# Side-chain swaps in a minibinder against a Bacteroidales surface protein

A loop phenylalanine marks the binding site on the target, a surface protein (possibly one domain of it) from unclassified Bacteroidales. It belongs to a nonpolar patch bordered by charged loops. All structures and outcomes described here are computed, and none comes from an experiment.

Target sequence: MGGMFCDCICLTELDVSKFNTSKVTDIHGMFRDCDSLTKLDVRNFDTSNVTGMSNMFFGCNSLTSLNVRNFNTSKVTDMSDMFCFCIRLTELDVSCFNTANVTNMEEMFNSCEKLKTIYVGDGWNTSKVEESEGMFGDCANLVGGKGTKFNPEVTDKTRAKIDGGKKNPGYLTAKK

Starting 72-residue binder: RRPARPGDYMTARQFLALVDEEAQEAIRRALREHFGFAGLSDEELDRELDAESSQRLLALIQEYLAEEARRQ

Predicted structure:
């Protein structure tokens, strides 16, 4: 029962182009702990019916880039841990995300140690977010669009907004 | 890195449902032939797959995709 797990750790590529996600409502943890994946192309995914995305890319330690621009997140309520421990990402473009229905962003970007920039668009807001503890924990290189630097004591949703500078500090960068 | 909790992974059954039906059949056959699930009905196999994480299927899916590439 346990022997296959070691083989999965060595997997450096996975072709998901033939996957059909159109009827999926919960995609939680789909790529969790795919430690060795260096490339992952999810541009064929249809996420229009998805309500849960927790842990989807948790621990994808070897990814240096990730393109989620095709995701439709309008029905998503849970994004907890979604990018937690993506330790080699230097930027992440979530400008396509609609977060109006999201209630949980706990640790969403936790331990993205090399992440410098998070891009958001017009659909980003935290009005319904109830859980955001550690959302940006250990994002030591993160800088908001107007120069706000990471503060290890402020890692929750109070910084999960487009950076307005000293008067309205945030960790996010506007795109479009 | 934090230890996994119950429900942190997609189940193997959920993950298998993402691939096309031919791939699903090939993977179910491999599970019965090589991973100790010989003689299980589809319902019995689905219960086993509900108890397994999606990580258990990654190697099988990769092997299937590699086999598909060889046939072309």
């Amino acid at each position: 029962m346990g022997g296959m797990f070691c083989d999965c750790i060595c997997l450096t590529e996975l072709d998901v182009s033939k996957f059909n996600t159109s009827k999926v409502t919960d995609i939680h943890g789909m790529f969790r702990d795919c430690d060795s994946l260096t490339k992952l192309d999810v541009r064929n995914f249809d996420t229009s019916n998805v309500t849960g995305m927790s842990n989807m890319f948790f621990g994808c330690n070897s990814l240096t880039s990730l393109n989620v621009r095709n995701f439709n997140t309008s029905k998503v309520t849970d994004m907890s841990d979604m990018f937690c421990f993506c330790i080699r990402l230097t930027e992440l473009d979530v400008s396509c995300f609609n977060t109006a229905n999201v209630t949980n962003m706990e640790e969403m970007f936790n331990s993205c140690e090399k992440l410098k920039t998070i891009y958001v668009g017009d659909g980003w807001n935290t009005s319904k977010v109830e859980e955001s503890e550690g959302m940006f924990g250990d994002c030591a290189n993160l800088v908001g669009g107007k120069g706000t630097k990471f503060n290890p004591e402020v890692t929750d949703k109070t910084r999960a907004k487009i950076d307005g500078g000293k008067k309205n500090p945030g960790y996010l960068t506007a795109k479009k | 890195r934090r230890p996994a909790r119950p429900g942190d992974y997609m189940t193997a059954r959920q993950f298998l449902a993402l691939v096309d039906e031919e791939a699903q059949e090939a993977i179910r056959r491999a599970l019965r032939e090589h991973f100790g699930f010989a003689g299980l009905s589809d319902e019995e196999l689905d219960r086993e797959l509900d108890a397994e994480s999606s990580q258990r299927l990654l190697a099988l899916i990769q092997e299937y995709l590699a086999e598909e590439a060889r046939r072309q």

Initially, binder F15, L18, V19 and I61 surround that phenylalanine, target F19. In the binder's N-terminal loop, R1 pairs with target D33 and D35, R2 with target D81 and E107, and D8 with target R32. Swaps always refer to the binder.

(1) R2N/L18H/V19Y ranks far lower than the starting design. No reliable complex emerges, so the new contacts are unknown. The swaps remove the charge behind two salt bridges and make two side chains against target F19 more polar, and either change could be costly.

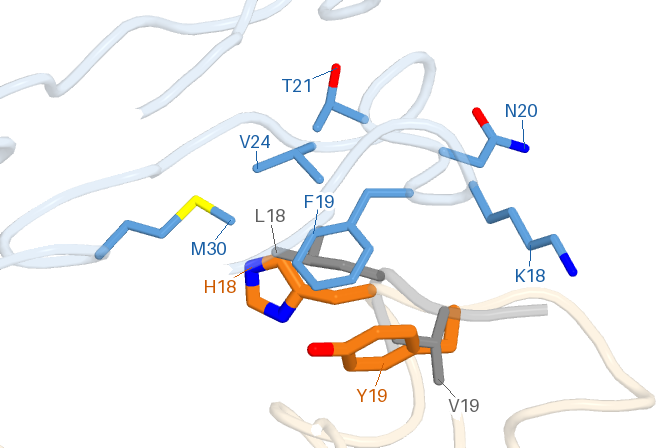
L18H and V19Y overlaid on the earlier pose near target F19, T21 and M30, with old side chains gray, new ones orange and target residues blue. Each close-up shows one of several predicted models, with close polar atoms joined by dashes; only those that persist from model to model count as bonds in the text.

(2) P3V/E52K/I61E/Q62L is strongly disfavored by the calculation, which cannot place this binder with confidence. In helix 4, E52 originally rests on target M1 and I61 on target F19. A carboxylate facing that aromatic ring is a plausible liability, though it is not tested alone.

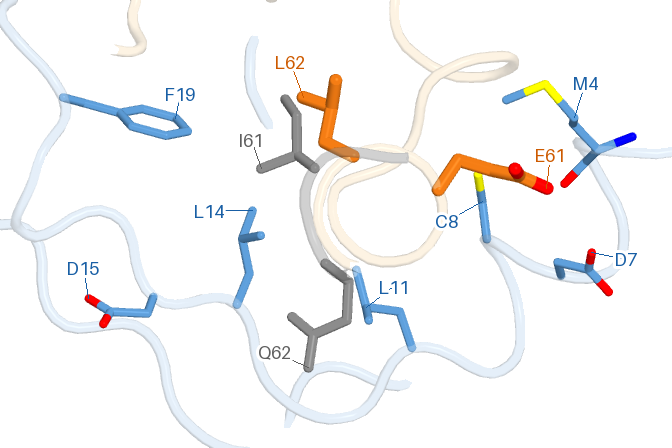
Q62L and I61E overlaid on the earlier pose near target L11, L14, D15 and F19.

(3) R13E ranks higher and becomes the best design so far. Neither side chain at this helix 1 position holds a contact with the target, so the effect appears indirect. Elsewhere, binder D8 gains a hydrogen bond to target N55 and binder S54 one to the target G29 backbone, while binder G7, Y9 and F15 lose contacts.

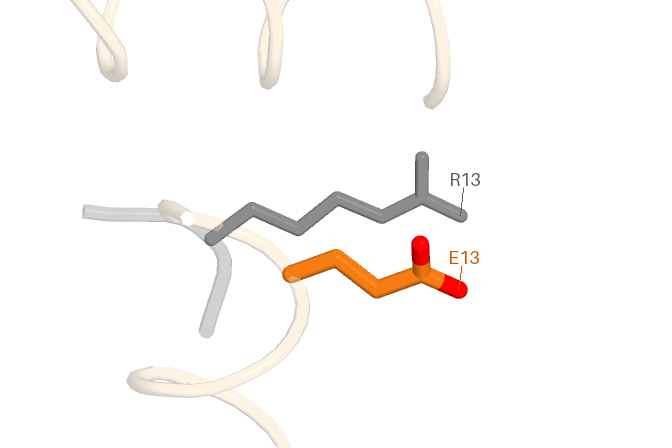
R13E, with no target residue near enough to be drawn.

(4) F15L/L31A/F35Y is predicted to bind more weakly than the best design so far. Shrinking F15 in helix 1 and L31 in helix 2 removes their packing on target M30 and F5, respectively, and the new loop tyrosine only grazes F5. Lost nonpolar contact is a likely cause.

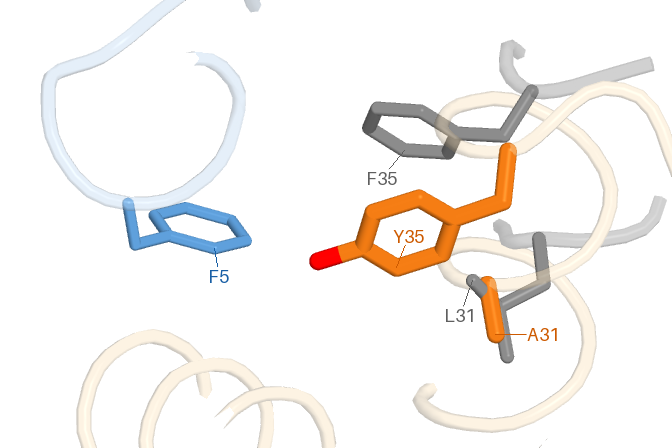
F35Y and L31A beside target F5, with the old binder overlaid on the new pose.

(5) Q55I is computed to be unfavorable. The helix 4 glutamine hydrogen-bonds to the backbone of target L11 and D33, whereas isoleucine only lies against target C8 and C34. Those backbone groups apparently need a polar partner, which a hydrocarbon cannot supply.

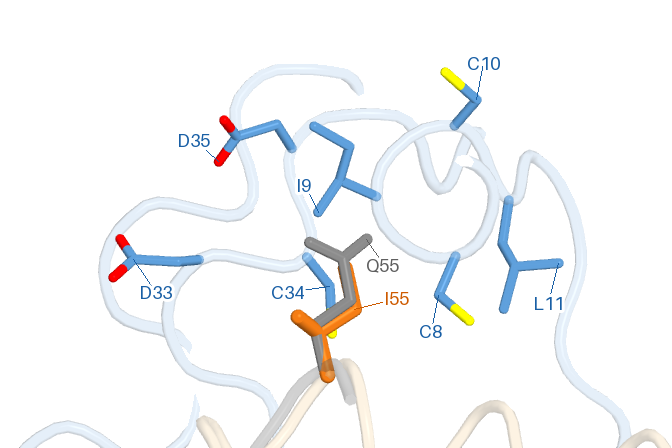
Q55I among target C8, L11, D33 and C34.

(6) G7S/D8E/V19I/F37M, all in loops, ranks lower. Binder E8 keeps the salt bridge to target R32 but loses hydrogen bonds to target G29 and N55. Binder S7 gains a backbone hydrogen bond to target H28, I19 stays on target F19, and M37 reaches target M1 and M4. These mixed changes single out no cause.

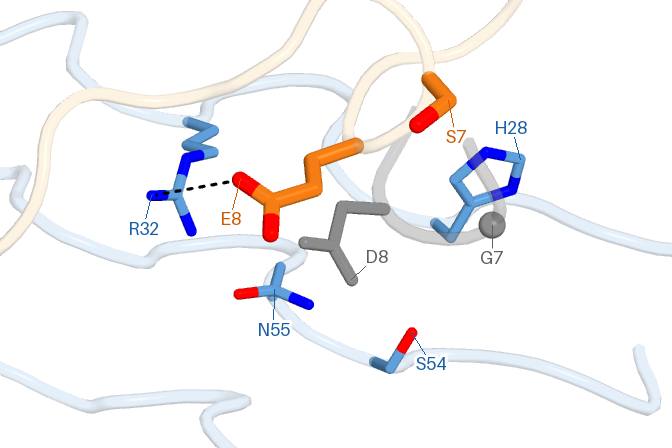
D8E and G7S near target H28, R32, S54 and N55.

(7) A4R/Q14E/V19F/S54Q is predicted to bind much more weakly. Binder R4 and E14 make little or no contact, the new phenylalanine covers target K18 and F19, and binder Q54 retains the bond to target G29. Binder Q55 loses its bond to target L11, but the contacts do not readily explain so large a drop.

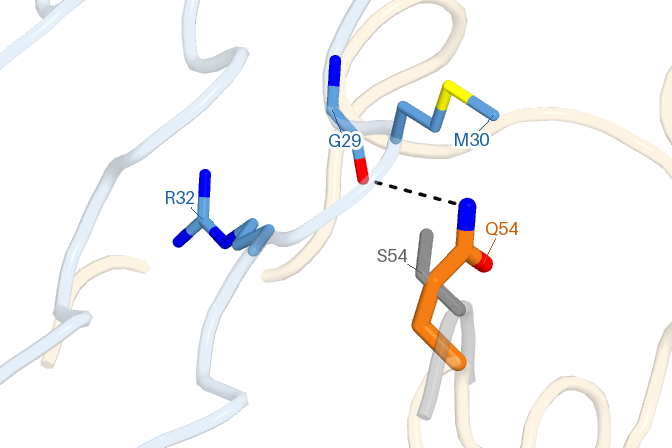
S54Q beside target G29, M30 and R32.

(8) The calculation strongly disfavors M10V/L58V/I61G and finds no dependable binding arrangement. Beforehand, binder M10 lies on target I27 and M30, L58 on target L14, F19 and F31, and I61 on target F19. Shortening all three probably hollows out the nonpolar interface, and glycine may also loosen helix 4.

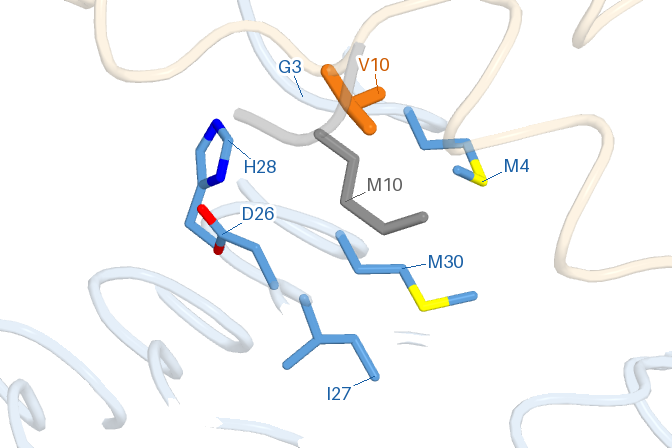
M10V near target I27, H28 and M30.

(9) F35L/F37W/L58M ranks far lower. Binder L35 meets target F5, W37 finds no lasting partner, and M58 keeps the leucine's contacts while adding target M30. Binder D8 and Q55 lose hydrogen bonds to target N55 and L11, respectively, but the reason for the drop remains unclear.

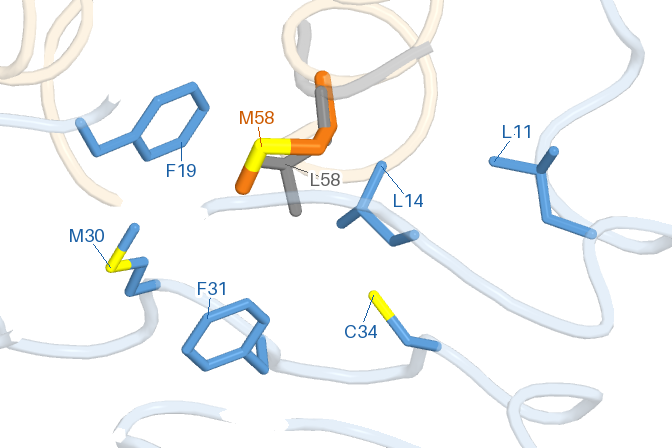
L58M among target L14, F19, M30 and F31.

(10) D8G leaves the ranking essentially unchanged and is not kept. Glycine gives up the salt bridge to target R32 and hydrogen bonds to target G29 and N55. Binder Y9 gains a hydrogen bond to target R32, which may compensate.

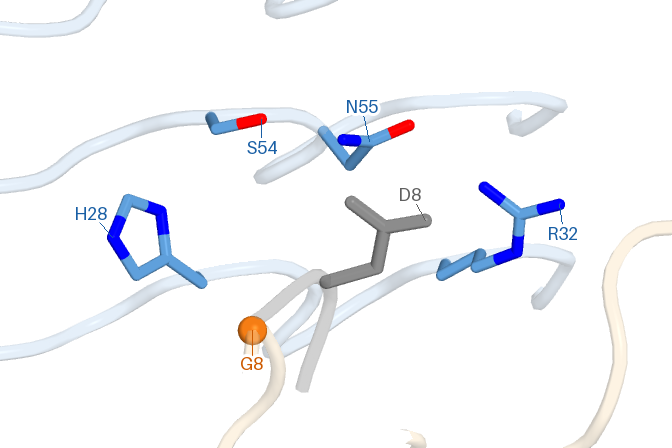
D8G near target H28, R32, S54 and N55.

(11) L18F/F35L/S53D is predicted to bind more tightly, and all three swaps are carried forward. In helix 1, binder F18 keeps the leucine's contacts with target F19, N20 and M30 and extends to target T21, V24 and I27. Binder L35 and D53 have no stable target partner. Fuller coverage of the nonpolar patch by the larger ring is a reasonable explanation, although that swap is not isolated.

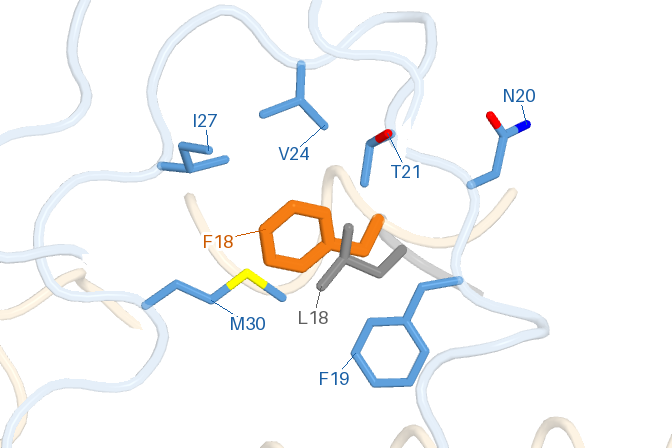
L18F among target F19, T21, V24, I27 and M30.

(12) R1K/Q14E/A30D/E67Y is computed to be highly unfavorable. Binder K1 preserves contacts with target D33, F58 and F85, trading a hydrogen bond to target N61 for a salt bridge to target D35. The other swapped residues scarcely meet the target. The whole binder shifts, however, and its Q55 releases target L11, which may contribute.

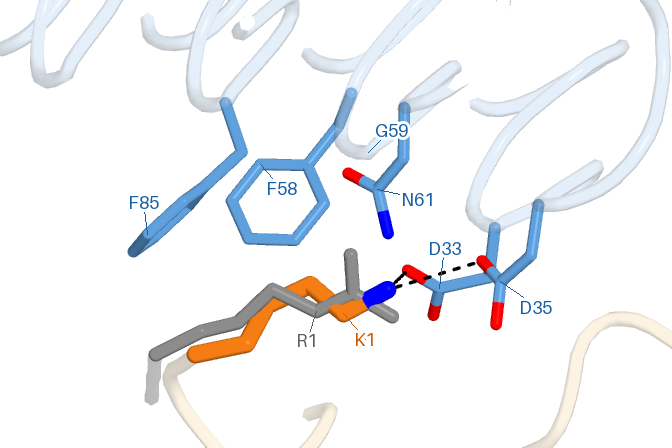
R1K near target D33, D35, F58, N61 and F85.

(13) A51N ranks far below the best design so far. The helix 4 alanine only brushes target D33, and asparagine makes no persistent contact. Binder D8, Y9 and Q55 lose hydrogen bonds to target N55, R32 and D33, respectively. Despite some gains elsewhere, the larger side chain may disturb this polar network indirectly.

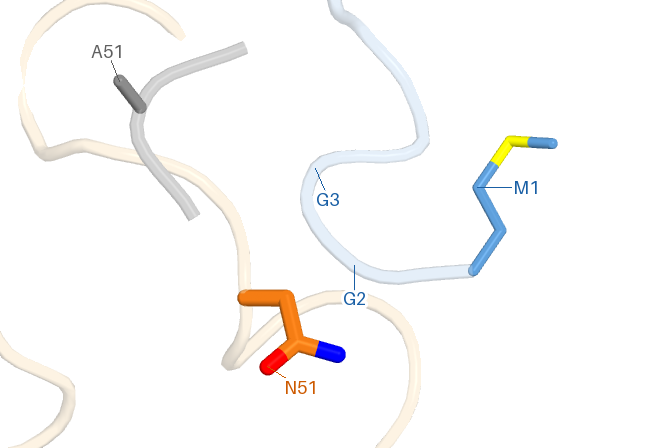
A51N near target M1, G2 and G3, with the old binder overlaid on the new pose.

(14) D8G/F18L/E63L is heavily disfavored by the calculation. Binder L18 no longer reaches target T21, V24 or I27, G8 forfeits the bonds to target R32 and N55, and position 63 stays off the interface. Since D8G alone is neutral in an earlier background, loss of the ring is the likeliest cause.

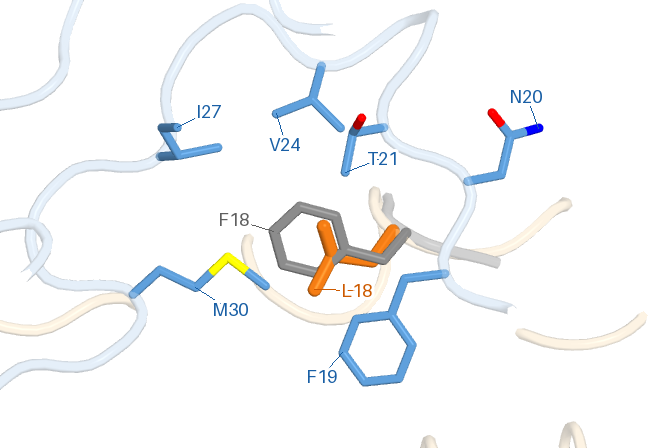
F18L among target F19, T21, V24, I27 and M30.

(15) A23G/A26V/G39D/A66E is computed to be favorable and is kept. The first three positions hold no target contact before or after, and binder E66 sits near the like-charged target D15, so direct contacts do not explain the gain. Elsewhere, binder L35 and L58 pick up target F5 and M30, respectively, and binder R56 bonds to the target M4 backbone, while binder M10 and F18 lose some contacts.

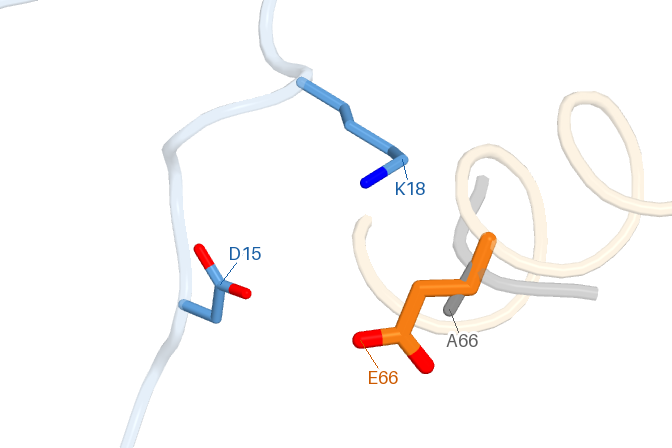
A66E beside target D15 and K18.

Candidate 15 is the best design overall and ranks far higher than the start, with a confidently predicted interface. It carries R13E/L18F/A23G/A26V/F35L/G39D/S53D/A66E.

Final sequence: RRPARPGDYMTAEQFLAFVDEEGQEVIRRALREHLGFADLSDEELDRELDAEDSQRLLALIQEYLEEEARRQ

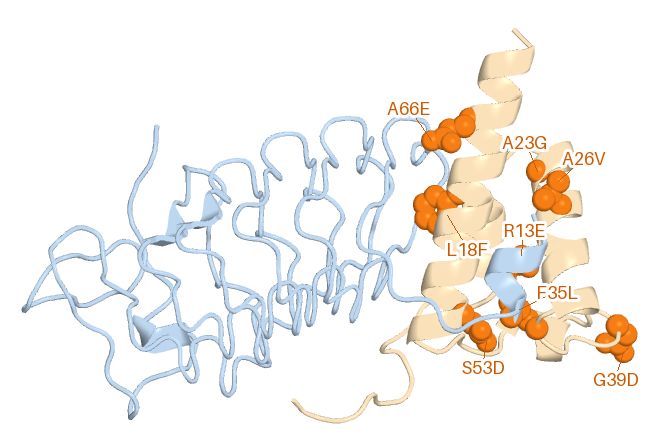
The final complex, with the target pale blue, the binder pale orange and side chains that differ from the start as orange spheres.

The predictions favor a binder that covers target F19 and M30 with substantial nonpolar side chains: phenylalanine at 18, supported by M10, L58 and I61, although this evidence comes from grouped swaps. Single swaps support glutamine at binder position 55, where it bonds to the target backbone, a small alanine at 51, and glutamate over arginine at 13, off the interface. At the charged edge, binder R1 and R2 pair with target carboxylates and binder Y9 bonds to target R32 and D33, though none is tested alone, while binder D8 appears replaceable. The predictions disfavor candidates that shrink the central nonpolar residues or make them polar, put isoleucine at 55, or introduce asparagine at 51.